A minibinder for a Chloroflexota tRNA dimethylallyltransferase

The target is tRNA dimethylallyltransferase from Chloroflexota, or possibly one domain of it: MPLLTAIVGPTAVGKTALAIKLAQQLGGEIVSADSRQIYRHMDIGTAKPTAEEQAAARHHLLDLRDPDEEFSLATFQTLATAALEDILARGRMPLLVGGTGQYLAAMLEGWQIPRVAPQPALRAALEQEAATLGVATLHARLAEHDPTAAAQIGPHNLRRIVRALEVYLITGEPISAQQTRRPPPYRIRTIWLTRPREELYARADARVDAMLAAGLVAEVANLVAQGYHWHLPAMSSLGYIQFRPYLEGTSSLAACRERLIFDTHRFIRRQIAWFRRLPHVEVWTP

The starting design is an 86-residue minibinder: MTLEEAKEYVKYLKSDEFKEKLDKAGPDDLEYAFDTVGHLLNVFEESYSGDDEEEDEAFEFLQDLFFDIIDKYEKLKGYPPRPRRR

Backbone model:
Amino acid sequence: MPLLTAIVGPTAVGKTALAIKLAQQLGGEIVSADSRQIYRHMDIGTAKPTAEEQAAARHHLLDLRDPDEEFSLATFQTLATAALEDILARGRMPLLVGGTGQYLAAMLEGWQIPRVAPQPALRAALEQEAATLGVATLHARLAEHDPTAAAQIGPHNLRRIVRALEVYLITGEPISAQQTRRPPPYRIRTIWLTRPREELYARADARVDAMLAAGLVAEVANLVAQGYHWHLPAMSSLGYIQFRPYLEGTSSLAACRERLIFDTHRFIRRQIAWFRRLPHVEVWTP
Amino acid sequence: MTLEEAKEYVKYLKSDEFKEKLDKAGPDDLEYAFDTVGHLLNVFEESYSGDDEEEDEAFEFLQDLFFDIIDKYEKLKGYPPRPRRR
Repeated sequence: MPLLTAIVGPTAVGKTALAIKLAQQLGGEIVSADSRQIYRHMDIGTAKPTAEEQAAARHHLLDLRDPDEEFSLATFQTLATAALEDILARGRMPLLVGGTGQYLAAMLEGWQIPRVAPQPALRAALEQEAATLGVATLHARLAEHDPTAAAQIGPHNLRRIVRALEVYLITGEPISAQQTRRPPPYRIRTIWLTRPREELYARADARVDAMLAAGLVAEVANLVAQGYHWHLPAMSSLGYIQFRPYLEGTSSLAACRERLIFDTHRFIRRQIAWFRRLPHVEVWTP
Repeated sequence: MTLEEAKEYVKYLKSDEFKEKLDKAGPDDLEYAFDTVGHLLNVFEESYSGDDEEEDEAFEFLQDLFFDIIDKYEKLKGYPPRPRRR
């Protein structure tokens, strides 16, 4: 059973450096579990691995979307699963690394082949067919294409018959093949990299100042100049929304810096709350 | 959904009405609850209001509920729920 190693930890804890070291030692590749680092052009404020860090170990799931594009947990799960399986197929060690608790929770609690979204118009047509020709006729139609599902679904259970036909008609693949599949069997090792809370906050504060020195304000201004508006989820995220008052002339940079520090501490607390709830974690200290 | 709407919905999720509904929920209801709780978690995680113990408590309640829904669904289906596409 192949080993999946997850390295989880709050911002500023040092998980990227640990992940690169392990990837080099184990012949591994990193799959990023970070909902903000998927956005192109948002590099400083997301603490995206630098070009030098990416040269040291291959990273997947960075720079997937422009800041005005949608990105969901379902999309993350699909792409992360594909990347992990690709790494394994090439004989290398996958490392799932990040701080986005909801993403990590979904991946570590279970793995599912994506389901077909409900199609209301198709469902209505199938339900009308059943009303006209009888539910048994629809069940027989299901049995022709998905005999396994037909054997498991009662011949009068219209809702389940319609769902099974819907999946087949949209994908060409029986729902029974999708529903009975389990995620690829992994042996999962989860490392929670942690530091005392006060040390984490001091490191996070120092990182805010390093980001400012590296040009974070210019990065945010350039995104605005490119037409990315504050209502976008990417632009309203930590590291970006805090500079809106400065760029609009209603607040000082010092005030926006102070707000970012407070918001970063809250962000860390919420990340830690997720990590406490992850199953079977090994706690590591640097 | 606004943070105020999310806070109000959490009160419903804590109610005896919802607890009874969850205890009797089938897979379709659990899928809906999974997506709803996931969305609420996003609203709280993306909010940077100058707040407060109540919000942190609501967030942790939602985290616990999120895992409870996953466990209940997995017991029924043999696999965990998936987020719906937008």

The site centres on target Trp274, on a helix that also carries Arg266, Arg270, Ala273 and Arg277, with Gln102, Ala105 and Glu109 nearby. The binder meets it with helices 3 and 4. Binder Leu41, Phe59, Gln63, Phe66 and Phe67 gather around the tryptophan, while Glu55, Asp56, Glu60 and Asp64 form salt bridges with the arginines. All structures here are computed, and every verdict on binding comes from a predicted interface rather than a measurement.

1. Gln63Tyr is predicted to be very harmful compared with the start, which is the first running best. On binder helix 4, Gln63 lies against target Ala273, Trp274 and Arg277 and hydrogen-bonds to the arginine. The mutant cannot be placed reliably on the target. A rigid aromatic ring is probably too large for a position so close to the target helix.

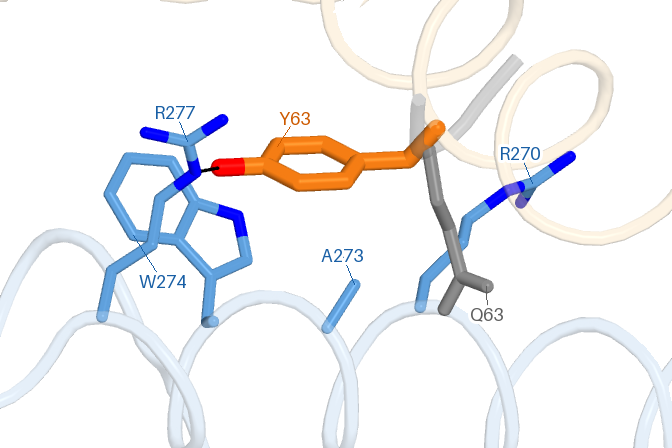
Binder Gln63Tyr, with the old side chain in gray, the new one in orange and target Arg270, Ala273, Trp274 and Arg277 in blue. The close-ups each come from a single predicted structure, whose polar contacts are dashed; the text counts only contacts that most of the models share.

2. Leu41Ser with Pro80Thr is expected to give a much weaker binder. Leu41, on binder helix 3, touches target Trp274, and Pro80, in the binder's tail, rests on target Gly110. No dependable bound arrangement remains after the substitutions. Serine gives up most of leucine's nonpolar surface and threonine loosens a backbone that proline restrains, so either could be responsible.

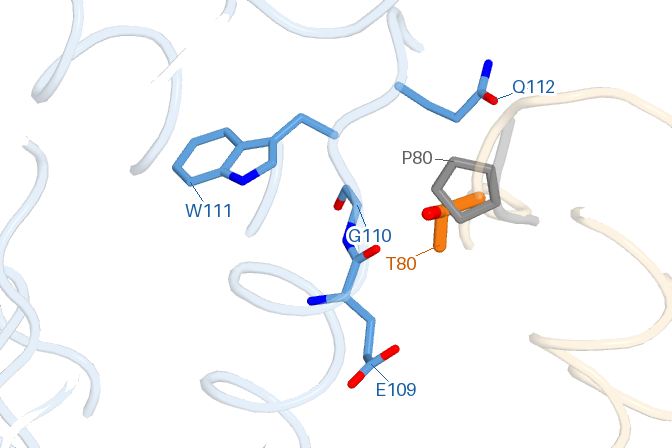
Binder Pro80Thr, laid onto the earlier pose, near target Glu109, Gly110, Trp111 and Gln112.

3. Glu31Arg is predicted to destabilize the complex severely. Binder Glu31, on helix 3, has no consistent partner on the target, and the mutant's placement is uncertain, so contacts do not explain the loss. One possibility is that turning a negative charge positive is costly near an arginine-rich surface, even without direct contact.

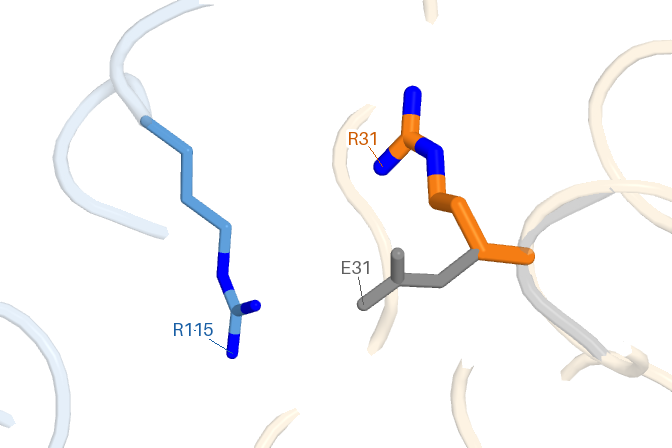
Binder Glu31Arg, laid onto the earlier pose, with target Arg115.

4. The Pro83Tyr mutant is expected to be a weaker binder. In the binder's tail, Pro83 sits against target Leu73 and Ala74, whereas with tyrosine the model settles on no clear binding mode. The compact proline ring may suit this nonpolar patch, or the shape of the tail, better than a bulky aromatic group does.

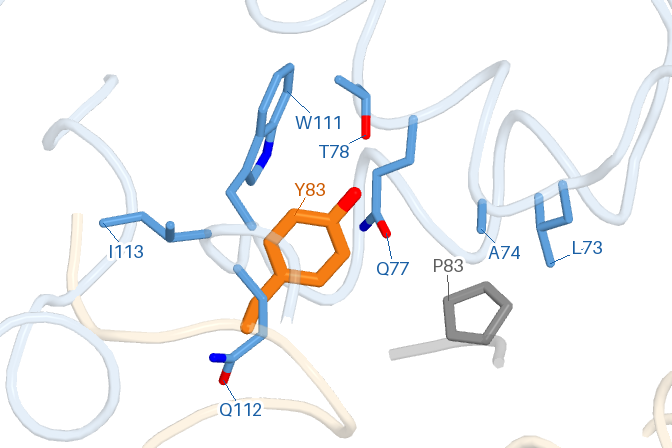
Binder Pro83Tyr, laid onto the earlier pose, near target Leu73, Ala74, Gln77 and Trp111.

5. Tyr48Asn is predicted to be harmless but brings no gain, so the start remains the running best. Binder Tyr48, in the loop between helices 3 and 4, leans on target Ser237, Leu238 and Asp263. Asparagine gives up that packing but keeps a backbone hydrogen bond to target Arg259, and binder Phe66 picks up contact with target Gln102. The ring at position 48 appears dispensable.

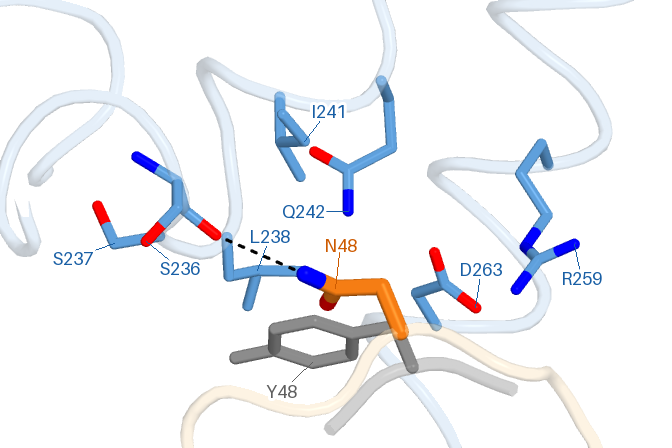
Binder Tyr48Asn beside target Ser237, Leu238, Arg259 and Asp263.

6. Gln63Val is predicted to stabilize the complex greatly, and this mutant becomes the running best. Valine keeps the packing against target Ala273, Trp274 and Arg277 while losing the hydrogen bond. Around it, target Arg277 leaves binder Glu60 and gains a salt bridge with binder Asp68 and a backbone hydrogen bond with binder Asp64. Binder Phe59 also reaches target Ala273. Taken with the tyrosine result, this suggests that a small nonpolar side chain lets helix 4 seat more snugly.

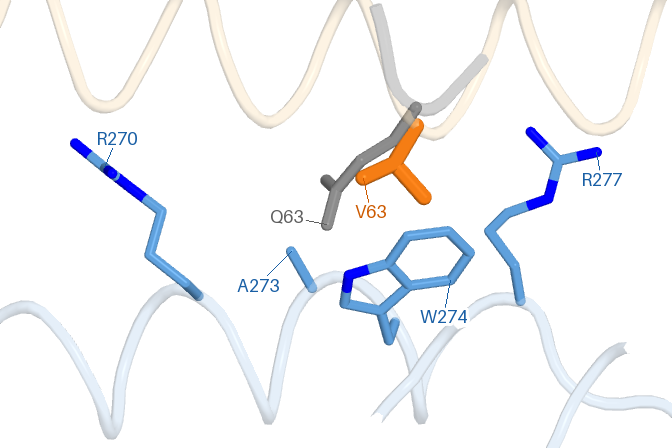
Binder Gln63Val facing target Arg270, Ala273, Trp274 and Arg277.

7. Asp68Glu, added to the Val63 design, leaves predicted binding about the same and is not kept. The helix 4 aspartate forms a salt bridge with target Arg277, which the longer glutamate only grazes. Binder Asp64 also loses its backbone hydrogen bond to that arginine. Both interactions arrive with Val63, yet losing them costs little, so they are unlikely to be the main source of its benefit.

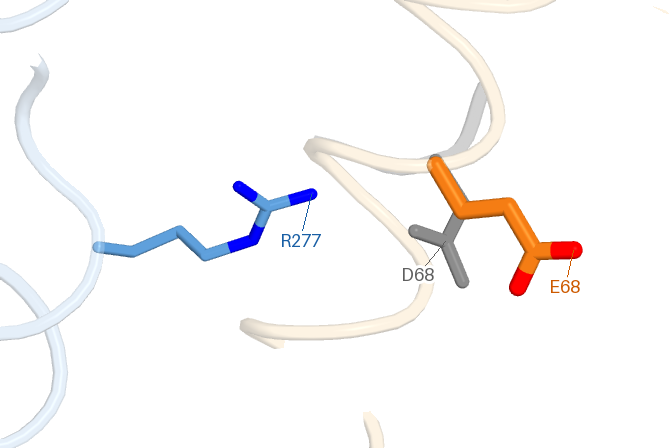
Binder Asp68Glu next to target Arg277.

8. With Leu41Lys, the design is expected to be a far weaker binder. Leucine lies against target Trp274, but the lysine mutant has no well-defined position on the target. This single substitution shows that binder position 41 is sensitive in its own right, probably because a charged amine is costly to bury beside the tryptophan and unwelcome near the target's arginines.

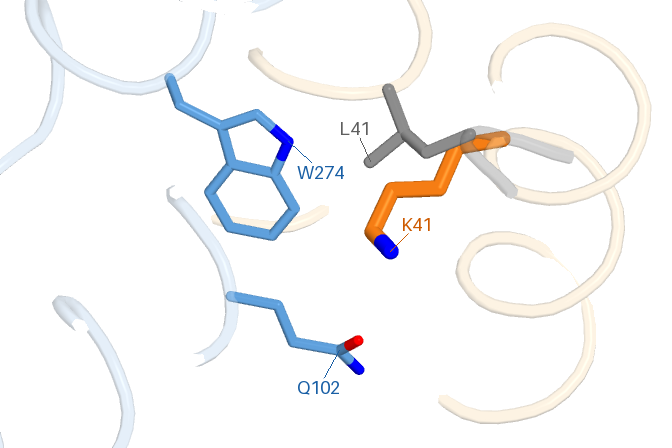
Binder Leu41Lys with target Gln102 and Trp274.

9. Together, Asp28Glu and Asp51Pro are predicted to be harmful. Binder position 28, on helix 3, makes no lasting target contact with either acid. In the binder loop, Asp51 just brushes target Arg259, while proline packs against target Phe262. The new contact does not account for the decline. Lost negative charge or a stiffer loop might, but the effects of the two substitutions cannot be separated.

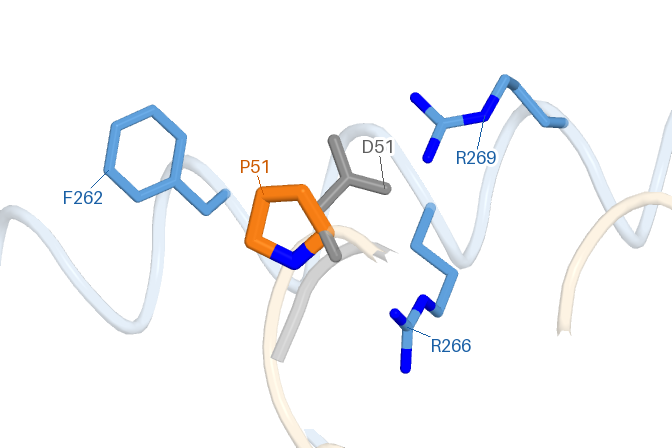
Binder Asp51Pro near target Phe262, Arg266 and Arg269.

10. Leu41Trp combined with Ser49Gln is predicted to destabilize the complex sharply. In the running best, binder Leu41 contacts target Trp274, and binder Ser49, in the loop, makes a backbone hydrogen bond to target Arg266. The mutant yields no trustworthy model of the complex. Crowding by the large indole is plausible, and would fit the poor showing of the other mutants that replace Leu41, though Ser49Gln may contribute.

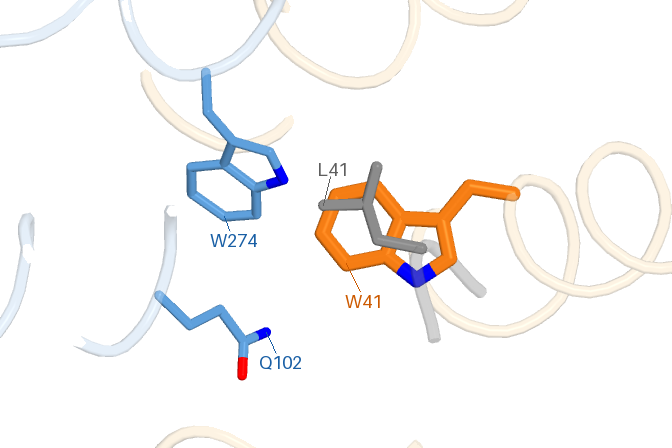
Binder Leu41Trp with target Gln102 and Trp274.

11. Phe66Tyr is predicted to be very helpful and joins Val63 in the running best. On binder helix 4, Phe66 touches target Trp111 and Trp274, and tyrosine retains only the Trp274 contact. The contacts therefore leave the gain unexplained. The hydroxyl may suit a partly exposed edge of the nonpolar patch while the ring stays on the tryptophan, but no new hydrogen bond to the target is seen.

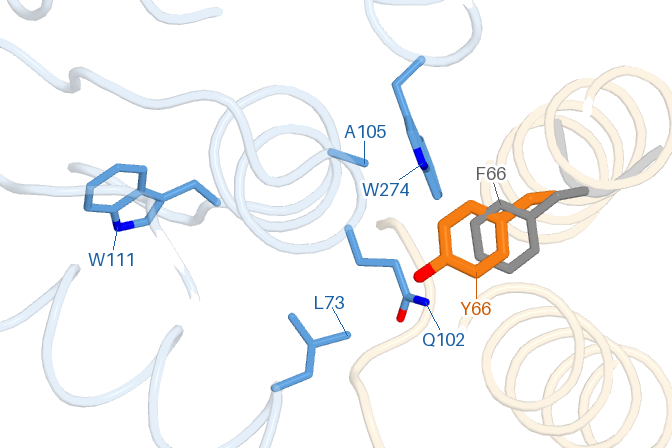
Binder Phe66Tyr among target Leu73, Gln102, Ala105, Trp111 and Trp274.

12. Arg82Lys is predicted to be neutral and is not carried forward. Either side chain at this position in the binder's tail only skims target Gln77, and the positive charge is preserved, which probably explains the tolerance. Elsewhere, a salt bridge between binder Glu60 and target Arg276 disappears at no evident cost.

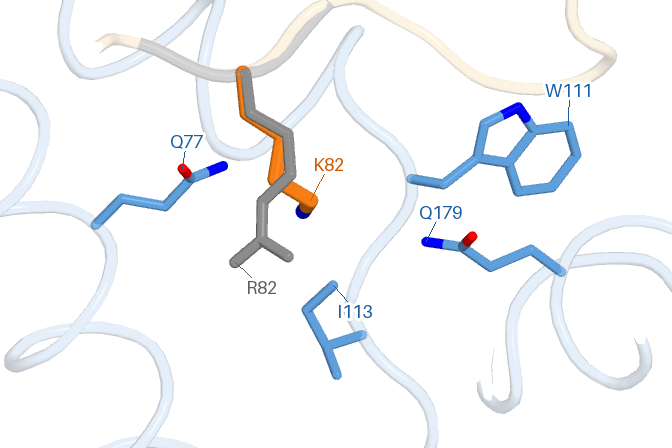
Binder Arg82Lys, with the old binder laid onto the new pose, near target Gln77, Trp111, Ile113 and Gln179.

13. Pairing Asn42Gln with Arg82Lys is expected to give neither a stronger nor a weaker binder, and the running best stands. On binder helix 3, glutamine preserves asparagine's hydrogen bond to target Gln102, so either amide seems to reach. Binder Lys82 again hardly meets target Gln77. Binder Glu55 gains a salt bridge with target Arg270 as binder Glu60 loses its own with target Arg276.

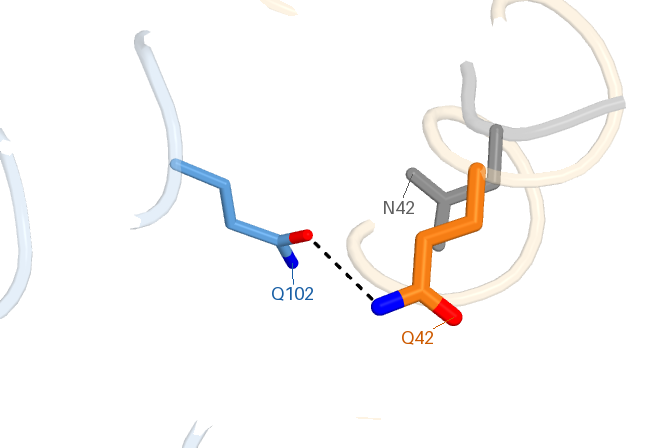
Binder Asn42Gln beside target Gln102.

14. Asn42Gln with Glu74Asp is expected to make a stronger binder, and both substitutions enter the running best. Binder Gln42 now packs against target Gln102 in place of the hydrogen bond. On binder helix 4, Asp74 stays near the like charge of target Glu109 but adds a salt bridge with target Arg181. The whole binder shifts, bringing its Asp28 against target Arg160 and its Glu31 against target Trp111, with a backbone hydrogen bond to target Gln179. In exchange, binder Asp51 and Glu60 lose salt bridges to target Arg269 and Arg276 respectively, and binder Pro83 leaves target Leu73. The previous mutant suggests that Gln42 does little alone, but Glu74Asp is not tried separately, so the gain belongs to the pair.

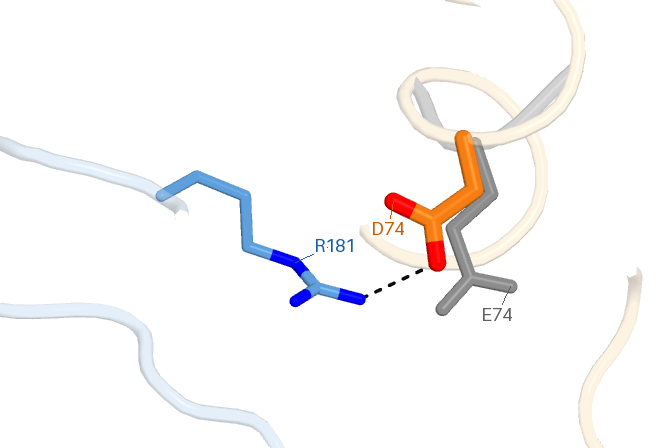
Binder Glu74Asp and target Arg181, with the old binder laid onto the new pose.

15. Asp51Ile has little effect on the predicted stability of the complex and is set aside. In the shifted pose, binder Asp51 forms a salt bridge with target Arg259, whereas isoleucine makes only glancing contact with target Arg266. Binder His39 gains a hydrogen bond to the backbone of target Val116. That may compensate, or the loop's salt bridge may simply be worth little, as is common for ion pairs exposed to water.

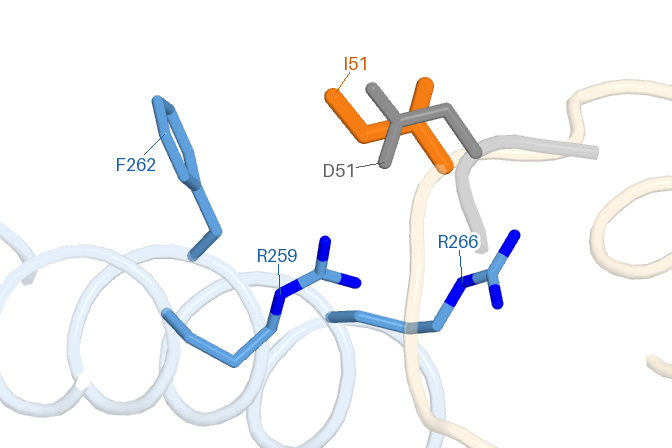
Binder Asp51Ile near target Arg259, Phe262 and Arg266.

16. Glu45Val is predicted to be harmless, without displacing the running best. Glu45, on binder helix 3, hydrogen-bonds to target Trp274, while valine cannot and scarcely reaches target Arg270. The salt bridge from binder Asp51 to target Arg259 goes too. This suggests that the tryptophan needs nonpolar cover more than it needs a hydrogen-bond partner.

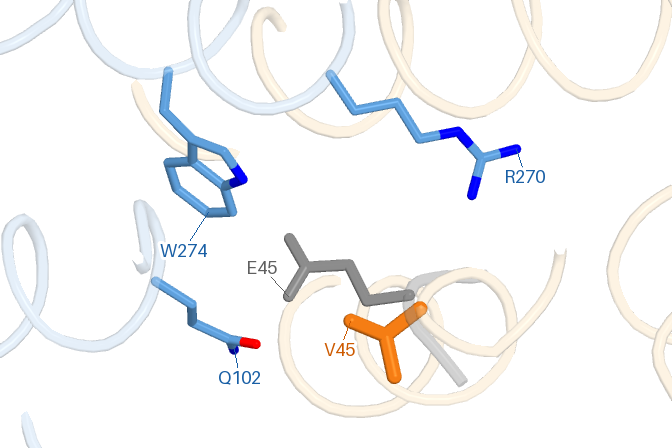
Binder Glu45Val with target Gln102, Arg270 and Trp274.

17. The Glu55Trp mutant is expected to bind about as well as the running best and is not adopted. On binder helix 4, Glu55 forms salt bridges with target Arg266 and Arg270, and tryptophan instead lies against Arg270. Also lost are binder Asp28's packing on target Arg160, binder Phe44's backbone hydrogen bond to target Arg270 and binder Asp56's salt bridge with target Arg269. An indole can pack favorably against arginine, which may offset these losses.

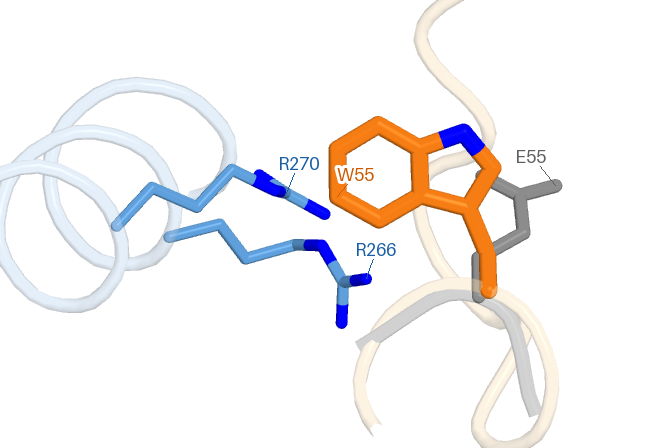
Binder Glu55Trp beside target Arg266 and Arg270.

The overall best is mutant 14, which carries Asn42Gln, Gln63Val, Phe66Tyr and Glu74Asp. Its interface is modelled with confidence, and it is expected to be a much stronger binder than the start.

Its sequence is: MTLEEAKEYVKYLKSDEFKEKLDKAGPDDLEYAFDTVGHLLQVFEESYSGDDEEEDEAFEFLVDLYFDIIDKYDKLKGYPPRPRRR

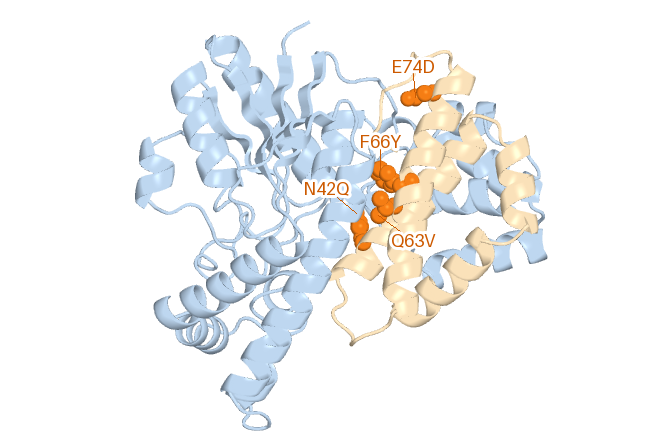
The final complex, with the target in pale blue, the binder in pale orange and the side chains that differ from the start as orange spheres.

The predictions favor a closely fitted, largely nonpolar cluster around target Trp274, with leucine at binder position 41, a small hydrophobic residue such as valine at 63, and tyrosine over phenylalanine at 66. Binder Phe59 and Phe67 complete the cluster, although neither is varied. Beyond it, they favor binder Gln42 together with Asp74, facing target Gln102 and Arg181. Acidic side chains complement the target's arginines, but the salt bridges from binder positions 51, 55 and 68 each appear expendable, as do the Glu45 hydrogen bond and the Tyr48 ring.

On the same predictions, the things to avoid in the binder are a bulky ring at 63, lysine at 41, arginine at 31 and tyrosine in place of Pro83. Serine or tryptophan at 41 and proline at 51 also deserve caution, though each appears only alongside a second substitution. Overall, the models favor getting size and polarity to fit around target Trp274 over preserving any one polar contact at the rim.